A binder at this site on SapC, a peptide transporter permease from Streptomyces, has to cover aromatic and aliphatic side chains while accommodating the histidines, arginines and glutamates among them. Burying nonpolar surface is generally favorable, but any polar group stripped of water needs a new partner. All structures and binding outcomes here are computed predictions, and none is an experimental measurement.

Target sequence: MKNTTLAAAGIALGAGLGAAHLALTVKHHREEKHLRFARMHADLLRDTAADARLTAITNSGHYAELDDDERAQFMNANRWATLWSLMLRLGFKSRASFRPVAEAFMSGPVGQAFWRSARAHRRITARDKHDEAFNDLMNEAYVEATSEPSAV

Starting minibinder: SAYDILLEMAETEEEKKVVRKYEKDFKKGLEYAKEEYGDGVTKKDIAFLEMFAVNDVLTEVAKLREERANQ

Computed backbone of the complex, before any changes:
Amino acid sequence: MKNTTLAAAGIALGAGLGAAHLALTVKHHREEKHLRFARMHADLLRDTAADARLTAITNSGHYAELDDDERAQFMNANRWATLWSLMLRLGFKSRASFRPVAEAFMSGPVGQAFWRSARAHRRITARDKHDEAFNDLMNEAYVEATSEPSAV
Amino acid sequence: SAYDILLEMAETEEEKKVVRKYEKDFKKGLEYAKEEYGDGVTKKDIAFLEMFAVNDVLTEVAKLREERANQ
């Protein structure tokens, strides 16, 4: 096996996101995390740009209700939410340190519009208690930002 | 539909299973949105739910194809 294959295998092992081994090595493998994030982003761009059928998806069904700016804003917001969820899962942020980030995100109209739609999807796709904890913090900030103040 | 296009793009039964699961998740997500927002669910709300489901499918299919390419 070549060194690049060992690095890819190390990334694949590290991508086993619930593993205690990954948690123990996260501090020392900042470059692996960066590479994995960069690779995920590049793969998405490549697949979108290279395939006319993916363009057809954006012009079909319910997807066609969105203009290009709305799609870009929500894709960007979704990438940030995915990163924050991972940071919380891996212990780079505590619940207390993340709460202000969630509050800042929900203070703006893009964040509120994004989470209004995303919360149902993320509820459905939550895999474990880490996903649920992230969703709870985002929901708390969303409800606070969008609710009429309590009559209490 | 986005679902039909994704099924046509699928190369393996494993990829087709991903597409079917995420369409099911889209429908369930729509049920939850209607439960939460009632008549306030908009066409844009539905569009974003589909966008999230499609994005999840594309991400998972890309991972499956990467795994195959490395084996």
């Amino acid at each position: 096996m070549k060194n690049t294959t060992l690095a890819a295998a190390g990334i694949a092992l590290g991508a086993g996101l619930g593993a205690a081994h990954l948690a123990l090595t996260v501090k020392h493998h900042r470059e692996e995390k960066h590479l994995r994030f960069a690779r995920m982003h590049a793969d998405l761009l490549r697949d979108t740009a290279a395939d006319a059928r993916l363009t057809a998806i954006t012009n079909s069904g319910h997807y066609a209700e969105l203009d290009d700016d709305e799609r870009a804003q929500f894709m960007n917001a979704n990438r940030w939410a995915t990163l924050w969820s991972l940071m919380l899962r891996l212990g780079f942020k505590s619940r207390a340190s993340f709460r202000p980030v969630a509050e800042a995100f929900m203070s703006g109209p893009v964040g509120q519009a994004f989470w209004r739609s995303a919360r149902a999807h993320r509820r459905i796709t939550a895999r474990d208690k880490h996903d649920e904890a992230f969703n709870d913090l985002m929901n708390e900030a969303y409800v606070e930002a969008t609710s009429e103040p309590s009559a209490v | 539909s986005a679902y039909d296009i994704l099924l046509e793009m699928a190369e393996t039964e494993e990829e087709k299973k991903v597409v079917r699961k995420y369409e099911k998740d889209f429908k369930k997500g729509l049920e939850y949105a209607k439960e939460e927002y009632g008549d306030g669910v908009t066409k844009k709300d539905i569009a974003f739910l589909e966008m999230f489901a499609v994005n999840d499918v594309l991400t998972e299919v890309a991972k499956l194809r990467e795994e195959r390419a490395n084996q």

Each variant is built on the running best and compared with it. Changed residues belong to the binder, and the partners they touch belong to the target.

Leu58, in helix 3, rests on target Leu54. If Leu58 to Ile is tested, it should come out level with the starting design. Isoleucine reaches the same partner, suggesting that either aliphatic shape serves. Leu58 stays.

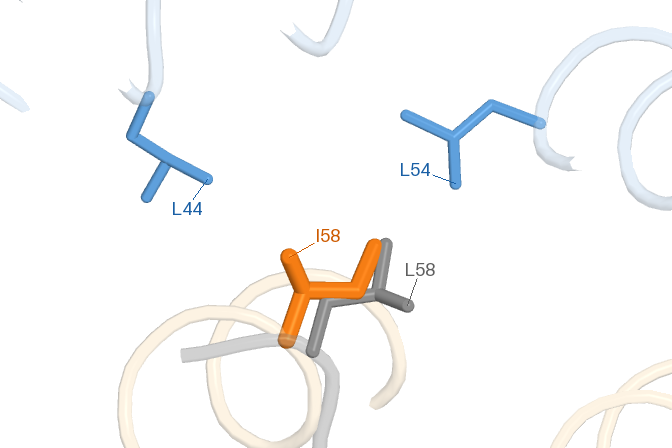
Leu58 to Ile, with the old side chain gray, the new one orange, and target Leu44 and Leu54 blue. Each close-up shows one of several predicted models, with close polar atoms joined by dashes; the discussion ignores those that don't recur across predictions.

Phe48, also in helix 3, lies against target Leu66, Phe74 and Ser117. In the event of Phe48 to Ile, predicted affinity will probably stay put. Isoleucine keeps those partners, and binder Asp45 gains a backbone hydrogen bond with Ser117. The ring seems dispensable, but the change is not adopted.

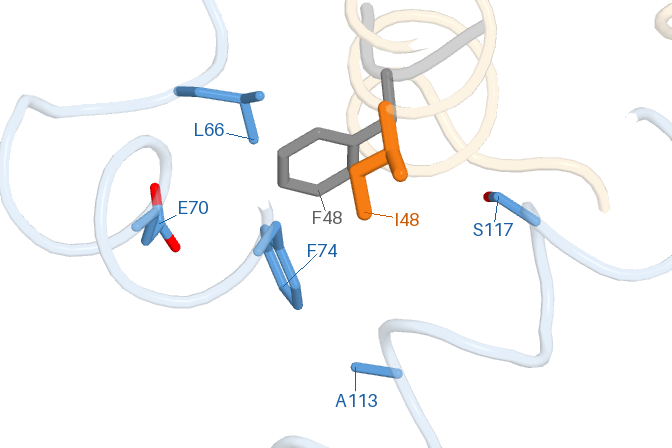
Phe48 to Ile beside target Leu66, Phe74 and Ser117.

Neighboring Ala47 touches target His62 and Leu66. With Ala47 to Gly, predicted binding appears enhanced. Glycine only grazes the target, but binder Phe48 now reaches Glu70 and binder Asp45 hydrogen-bonds to Ser117. Losing the methyl may let the helix settle more favorably. Gly47 is carried forward.

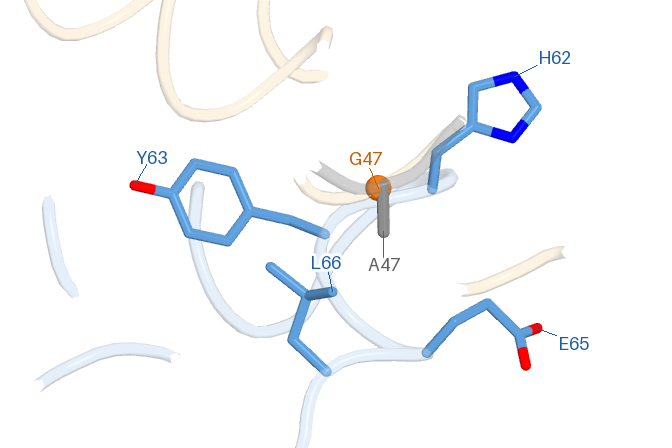
Ala47 to Gly beside target His62, Tyr63 and Leu66.

Glu50 to Lys, Asn55 to Asp and Asp56 to Leu come together in helix 3. Glu50 hydrogen-bonds to the backbone of target His62 and Tyr63, Asn55 touches Met75, and Asp56 hydrogen-bonds to His121. If tested, this variant should fall far behind the running best. It has no reliable modelled placement and is dropped. Losing carboxylates that accept hydrogen bonds is a plausible cause, though no change is isolated.

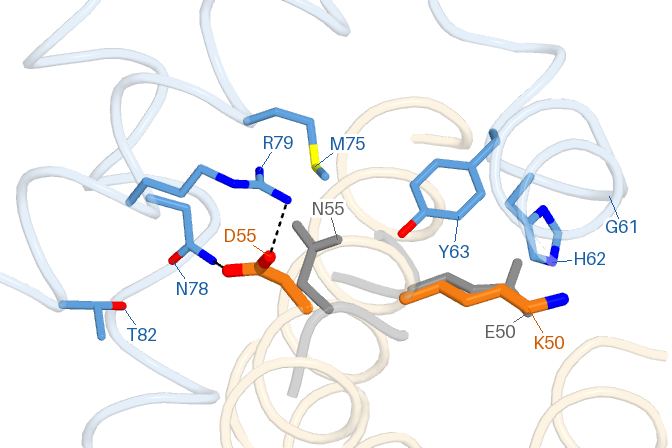
Glu50 to Lys and Asn55 to Asp near target His62, Tyr63 and Met75.

Ile5 in helix 1 touches target Ala56 and Ile57. In helix 3, Phe52 sits in a pocket that includes Phe114, Ala118 and His121, and Asn55 meets Met75. With Ile5 to Met, Phe52 to Gln and Asn55 to Leu, affinity is expected to decrease sharply. The binding geometry becomes uncertain, and the set is discarded. A polar amide may suit that largely nonpolar pocket poorly, but the other changes could contribute.

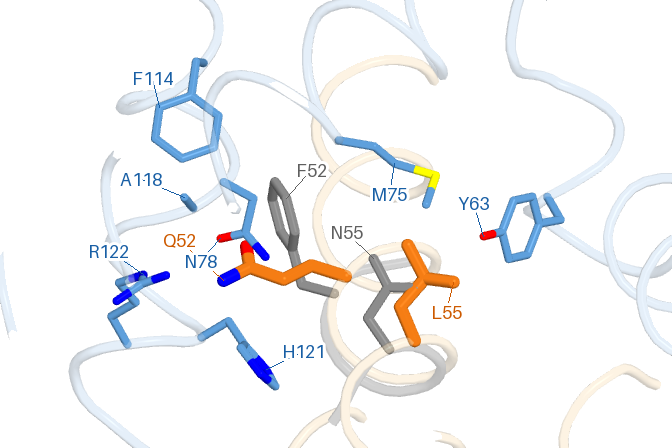
Phe52 to Gln and Asn55 to Leu, laid onto the earlier design's pose, near target Met75, Phe114 and His121.

Gly40, in the loop before helix 3, hydrogen-bonds through its backbone to target Arg116, while Phe48 touches Leu66, Glu70, Phe74 and Ser117. In the presence of Gly40 to Asp and Phe48 to Ile, modelled binding appears diminished. The loop bond survives, but Ile48 misses Glu70, and binder Asp25 and Phe52 lose Thr125 and Ser117 respectively. These scattered losses may account for the result. The pair is set aside.

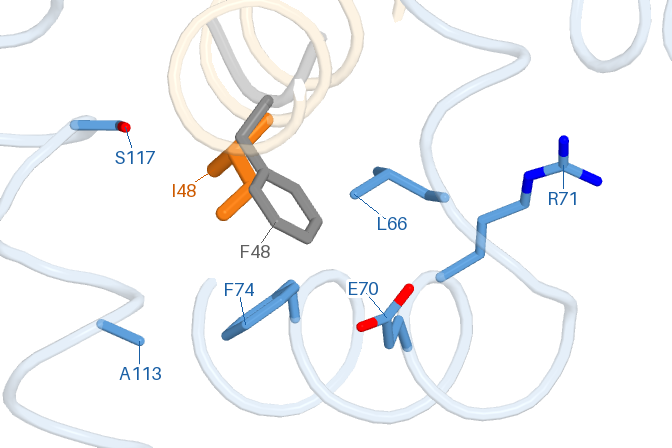
Phe48 to Ile among target Leu66, Glu70 and Phe74.

Met51 extends from helix 3 to target Tyr63, Leu66, Arg71, Phe74 and Met75. If Met51 to Val is tested, it should come out behind the running best. Valine retains only Tyr63, probably because its short, branched side chain cannot span the patch. Met51 stays.

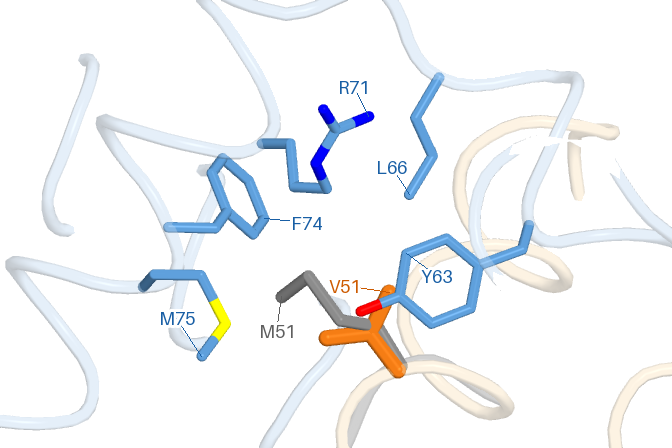
Met51 to Val among target Tyr63, Phe74 and Met75.

Ala33, in helix 2, scarcely reaches target Ala120. In the event of Ala33 to Met, predicted affinity will probably increase. Methionine lies against Ser117 and Ala120, apparently filling enough empty space to outweigh a lost hydrogen bond between binder Asp45 and target Ser117. Met33 is kept.

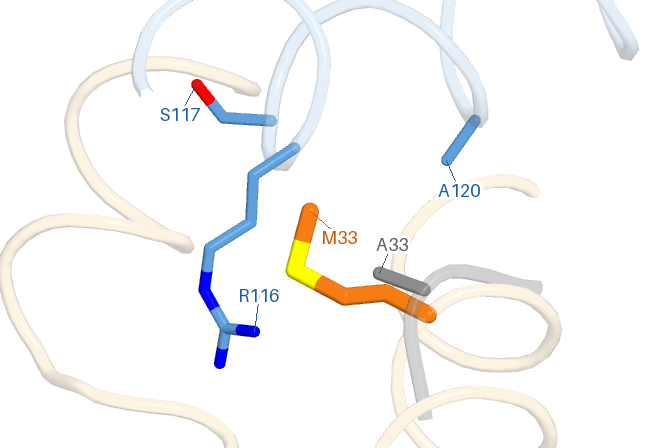
Ala33 to Met beside target Arg116, Ser117 and Ala120.

In helix 3, Ile46 leans on target His62, and Gly47 brushes His62 and Leu66. With Ile46 to Glu and Gly47 to Ala, computed binding appears greatly diminished. Glu46 adds a hydrogen bond to His62, and Ala47 sits against His62 and Leu66, so the contacts do not explain the drop. Partly burying a charge may add to the cost of restoring the methyl. Neither change is kept.

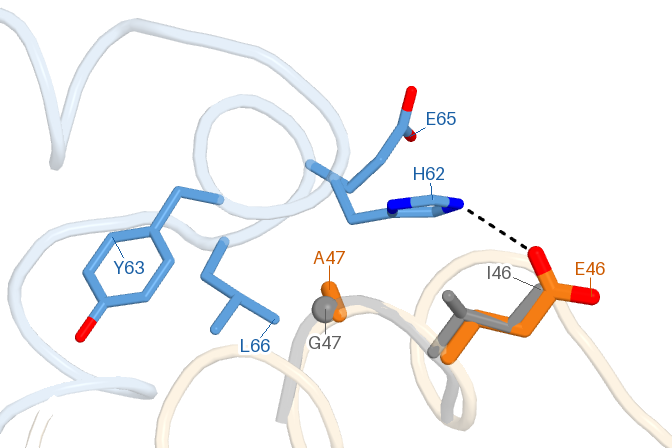
Ile46 to Glu and Gly47 to Ala beside target His62 and Leu66.

Glu11, in the loop after helix 1, has no persistent target partner. If Glu11 to Tyr is tested, it should trail the running best. Tyrosine finds no lasting partner either, leaving the loss unexplained by contacts. Glu11 stays.

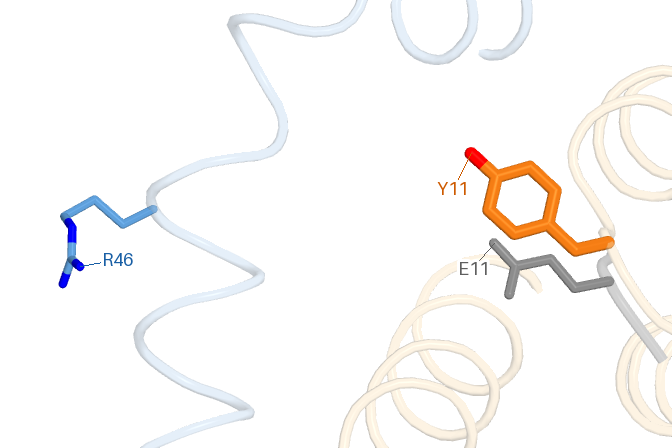
Glu11 to Tyr, shown with target Arg46.

Asp25 in helix 2 touches target Ile124 and Thr125, while Phe52 contacts Phe74, Asn78, Phe114, Ser117, Ala118 and His121. Given Asp25 to His and Phe52 to Leu, affinity is predicted to increase. His25 keeps the same partners, Leu52 gives up Phe114 and Ser117, and binder Asp45 gains contact with Arg116 and a backbone hydrogen bond with Ser117. Histidine may suit nonpolar Ile124 better than a carboxylate does, or leucine may fit the pocket more easily. Both changes are carried forward.

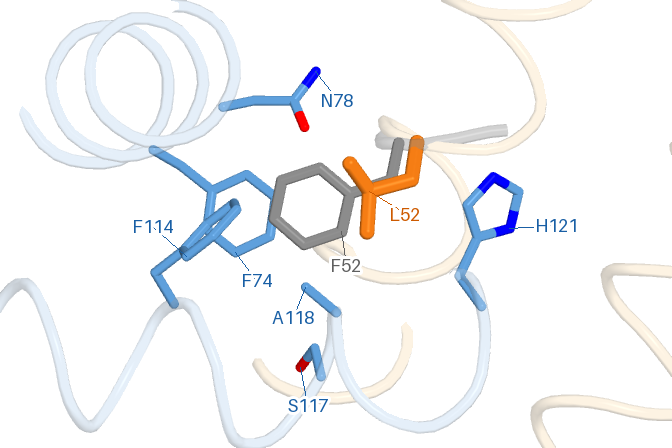
Phe52 to Leu among target Phe74, Asn78, Phe114 and His121.

Met9 in helix 1 covers target Arg53 and Leu54, Gly40 bonds to Arg116, and Gly47 skims His62 and Leu66. In the presence of Met9 to Gln, Gly40 to Asp and Gly47 to Ala, predicted binding appears unaffected. Gln9 holds no stable contact, Asp40 preserves the backbone bond, and Ala47 meets His62 and Leu66 more fully. Opposing effects may cancel. The running best is unchanged.

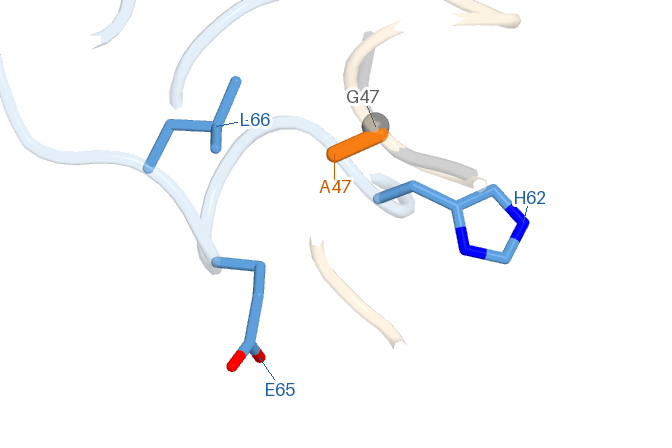
Gly47 to Ala beside target His62, Glu65 and Leu66.

Another variant joins Met9 to Gln and Gly40 to Asp with Phe48 to Ile. Met9 and Gly40 start with the same partners, and Phe48 touches target Leu66, Glu70 and Phe74. If tested, it should come out ahead of the running best. Gln9 touches Arg53, Asp40 retains its bond, and Ile48 trades Glu70 for Ser117. Among other shifts, binder Glu50 gains a hydrogen bond to the Tyr63 backbone, Met51 exchanges Arg71 for Phe74, and Leu52 exchanges Phe74 for Phe114. Each change also occurs in a level or poorer variant, so the benefit probably depends on the combination and its surroundings. All three are kept.

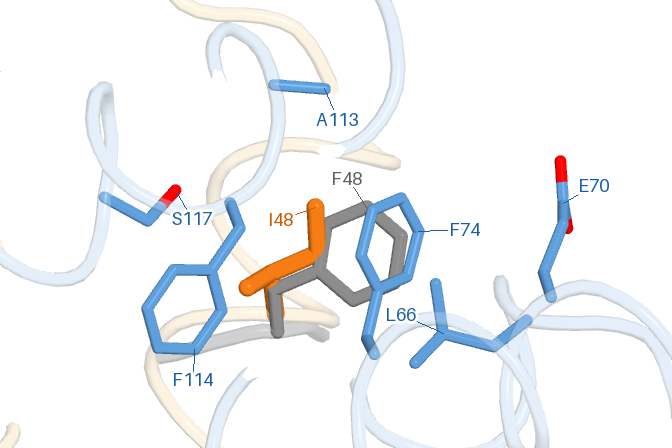
Phe48 to Ile among target Leu66, Phe74, Phe114 and Ser117.

In helix 2, His25 touches target Ile124 and Thr125, while Leu30 has no regular partner. With His25 to Asn and Leu30 to Lys, affinity is expected to stay put. Asn25 retains only Ile124 and Lys30 remains unengaged, suggesting that the Thr125 contact matters little. Neither is adopted.

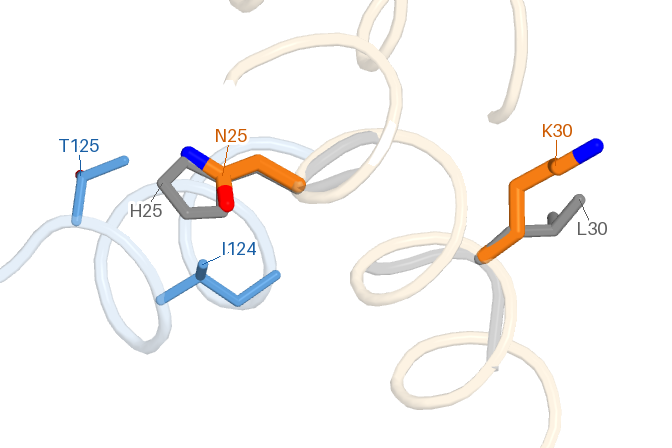
His25 to Asn and Leu30 to Lys, shown with target Ile124 and Thr125.

Also in helix 2, Gly29 grazes target Ala120 and Ile124, and Glu36 forms a salt bridge with Arg119. Met51 lies against Tyr63, Leu66, Phe74 and Met75. With Gly29 to Ile, Glu36 to Asp and Met51 to Phe, modelled binding appears much diminished. No dependable bound arrangement emerges. Added bulk at 29 or 51 could crowd the interface, and the shorter acid might miss Arg119. The set is dropped.

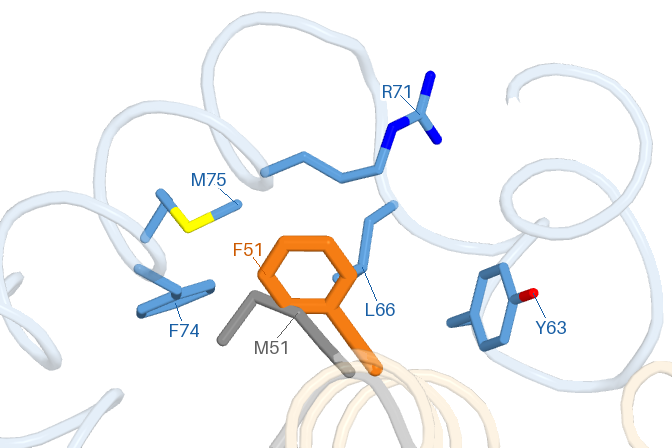
Met51 to Phe among target Tyr63, Leu66, Phe74 and Met75.

Tyr37, in helix 2, rests on target Arg116 and hydrogen-bonds to its backbone. If Tyr37 to His is tested, it should come out level with the running best. Histidine also touches and hydrogen-bonds to Arg116, so either polar ring seems adequate. Tyr37 stays.

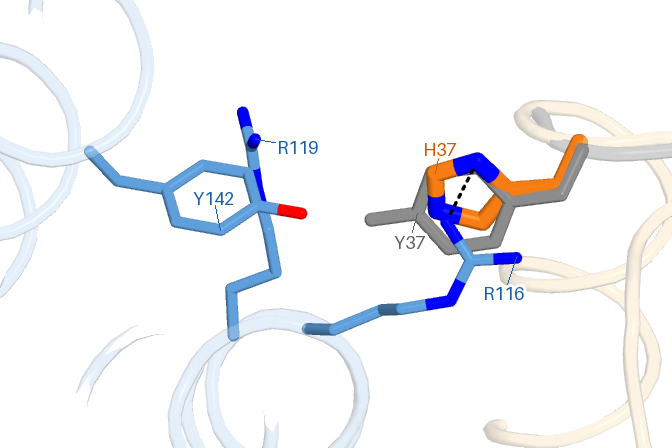
Tyr37 to His near target Arg116, Arg119 and Tyr142.

The overall best design carries Met9 to Gln, Asp25 to His, Ala33 to Met, Gly40 to Asp, Ala47 to Gly, Phe48 to Ile and Phe52 to Leu. It is predicted to bind far better than the start, with a confidently modelled interface.

Final sequence: SAYDILLEQAETEEEKKVVRKYEKHFKKGLEYMKEEYGDDVTKKDIGILEMLAVNDVLTEVAKLREERANQ

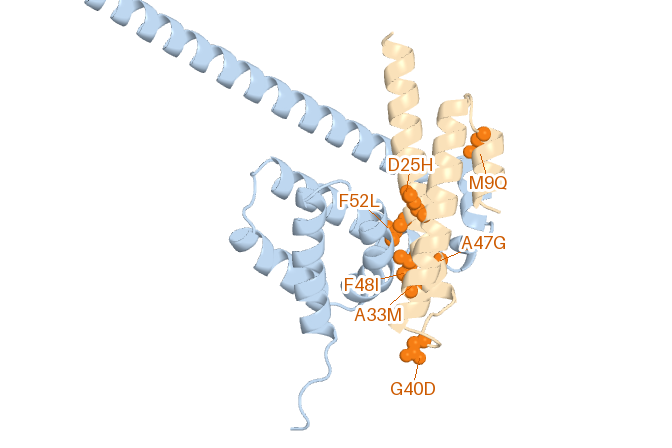
The final complex, with the target pale blue, the binder pale orange, and side chains that differ from the start as orange spheres.

The predictions favor a nonpolar core on binder helix 3: Ile48 against target Leu66 and Phe74, a long, flexible Met51 reaching Tyr63 and Met75, and Leu52 beside Phe114 and His121. The clearest individual gains come from glycine at 47 and the added reach of methionine at 33. Gln9, His25, Asp40, Ile48 and Leu52 are favored only as parts of combinations.

Around this core, the favored designs keep binder Glu50 on the backbone of target His62 and Tyr63, Asp56 on His121, Asp45 and a polar ring at 37 on Arg116, and Glu36 on Arg119. The predictions argue against valine at 51 and tyrosine at 11. Less directly, since the evidence comes from grouped changes, they discourage a charge at 46, a polar side chain at 52, extra bulk at 29 or 51, and loss of the acids at 50 and 56.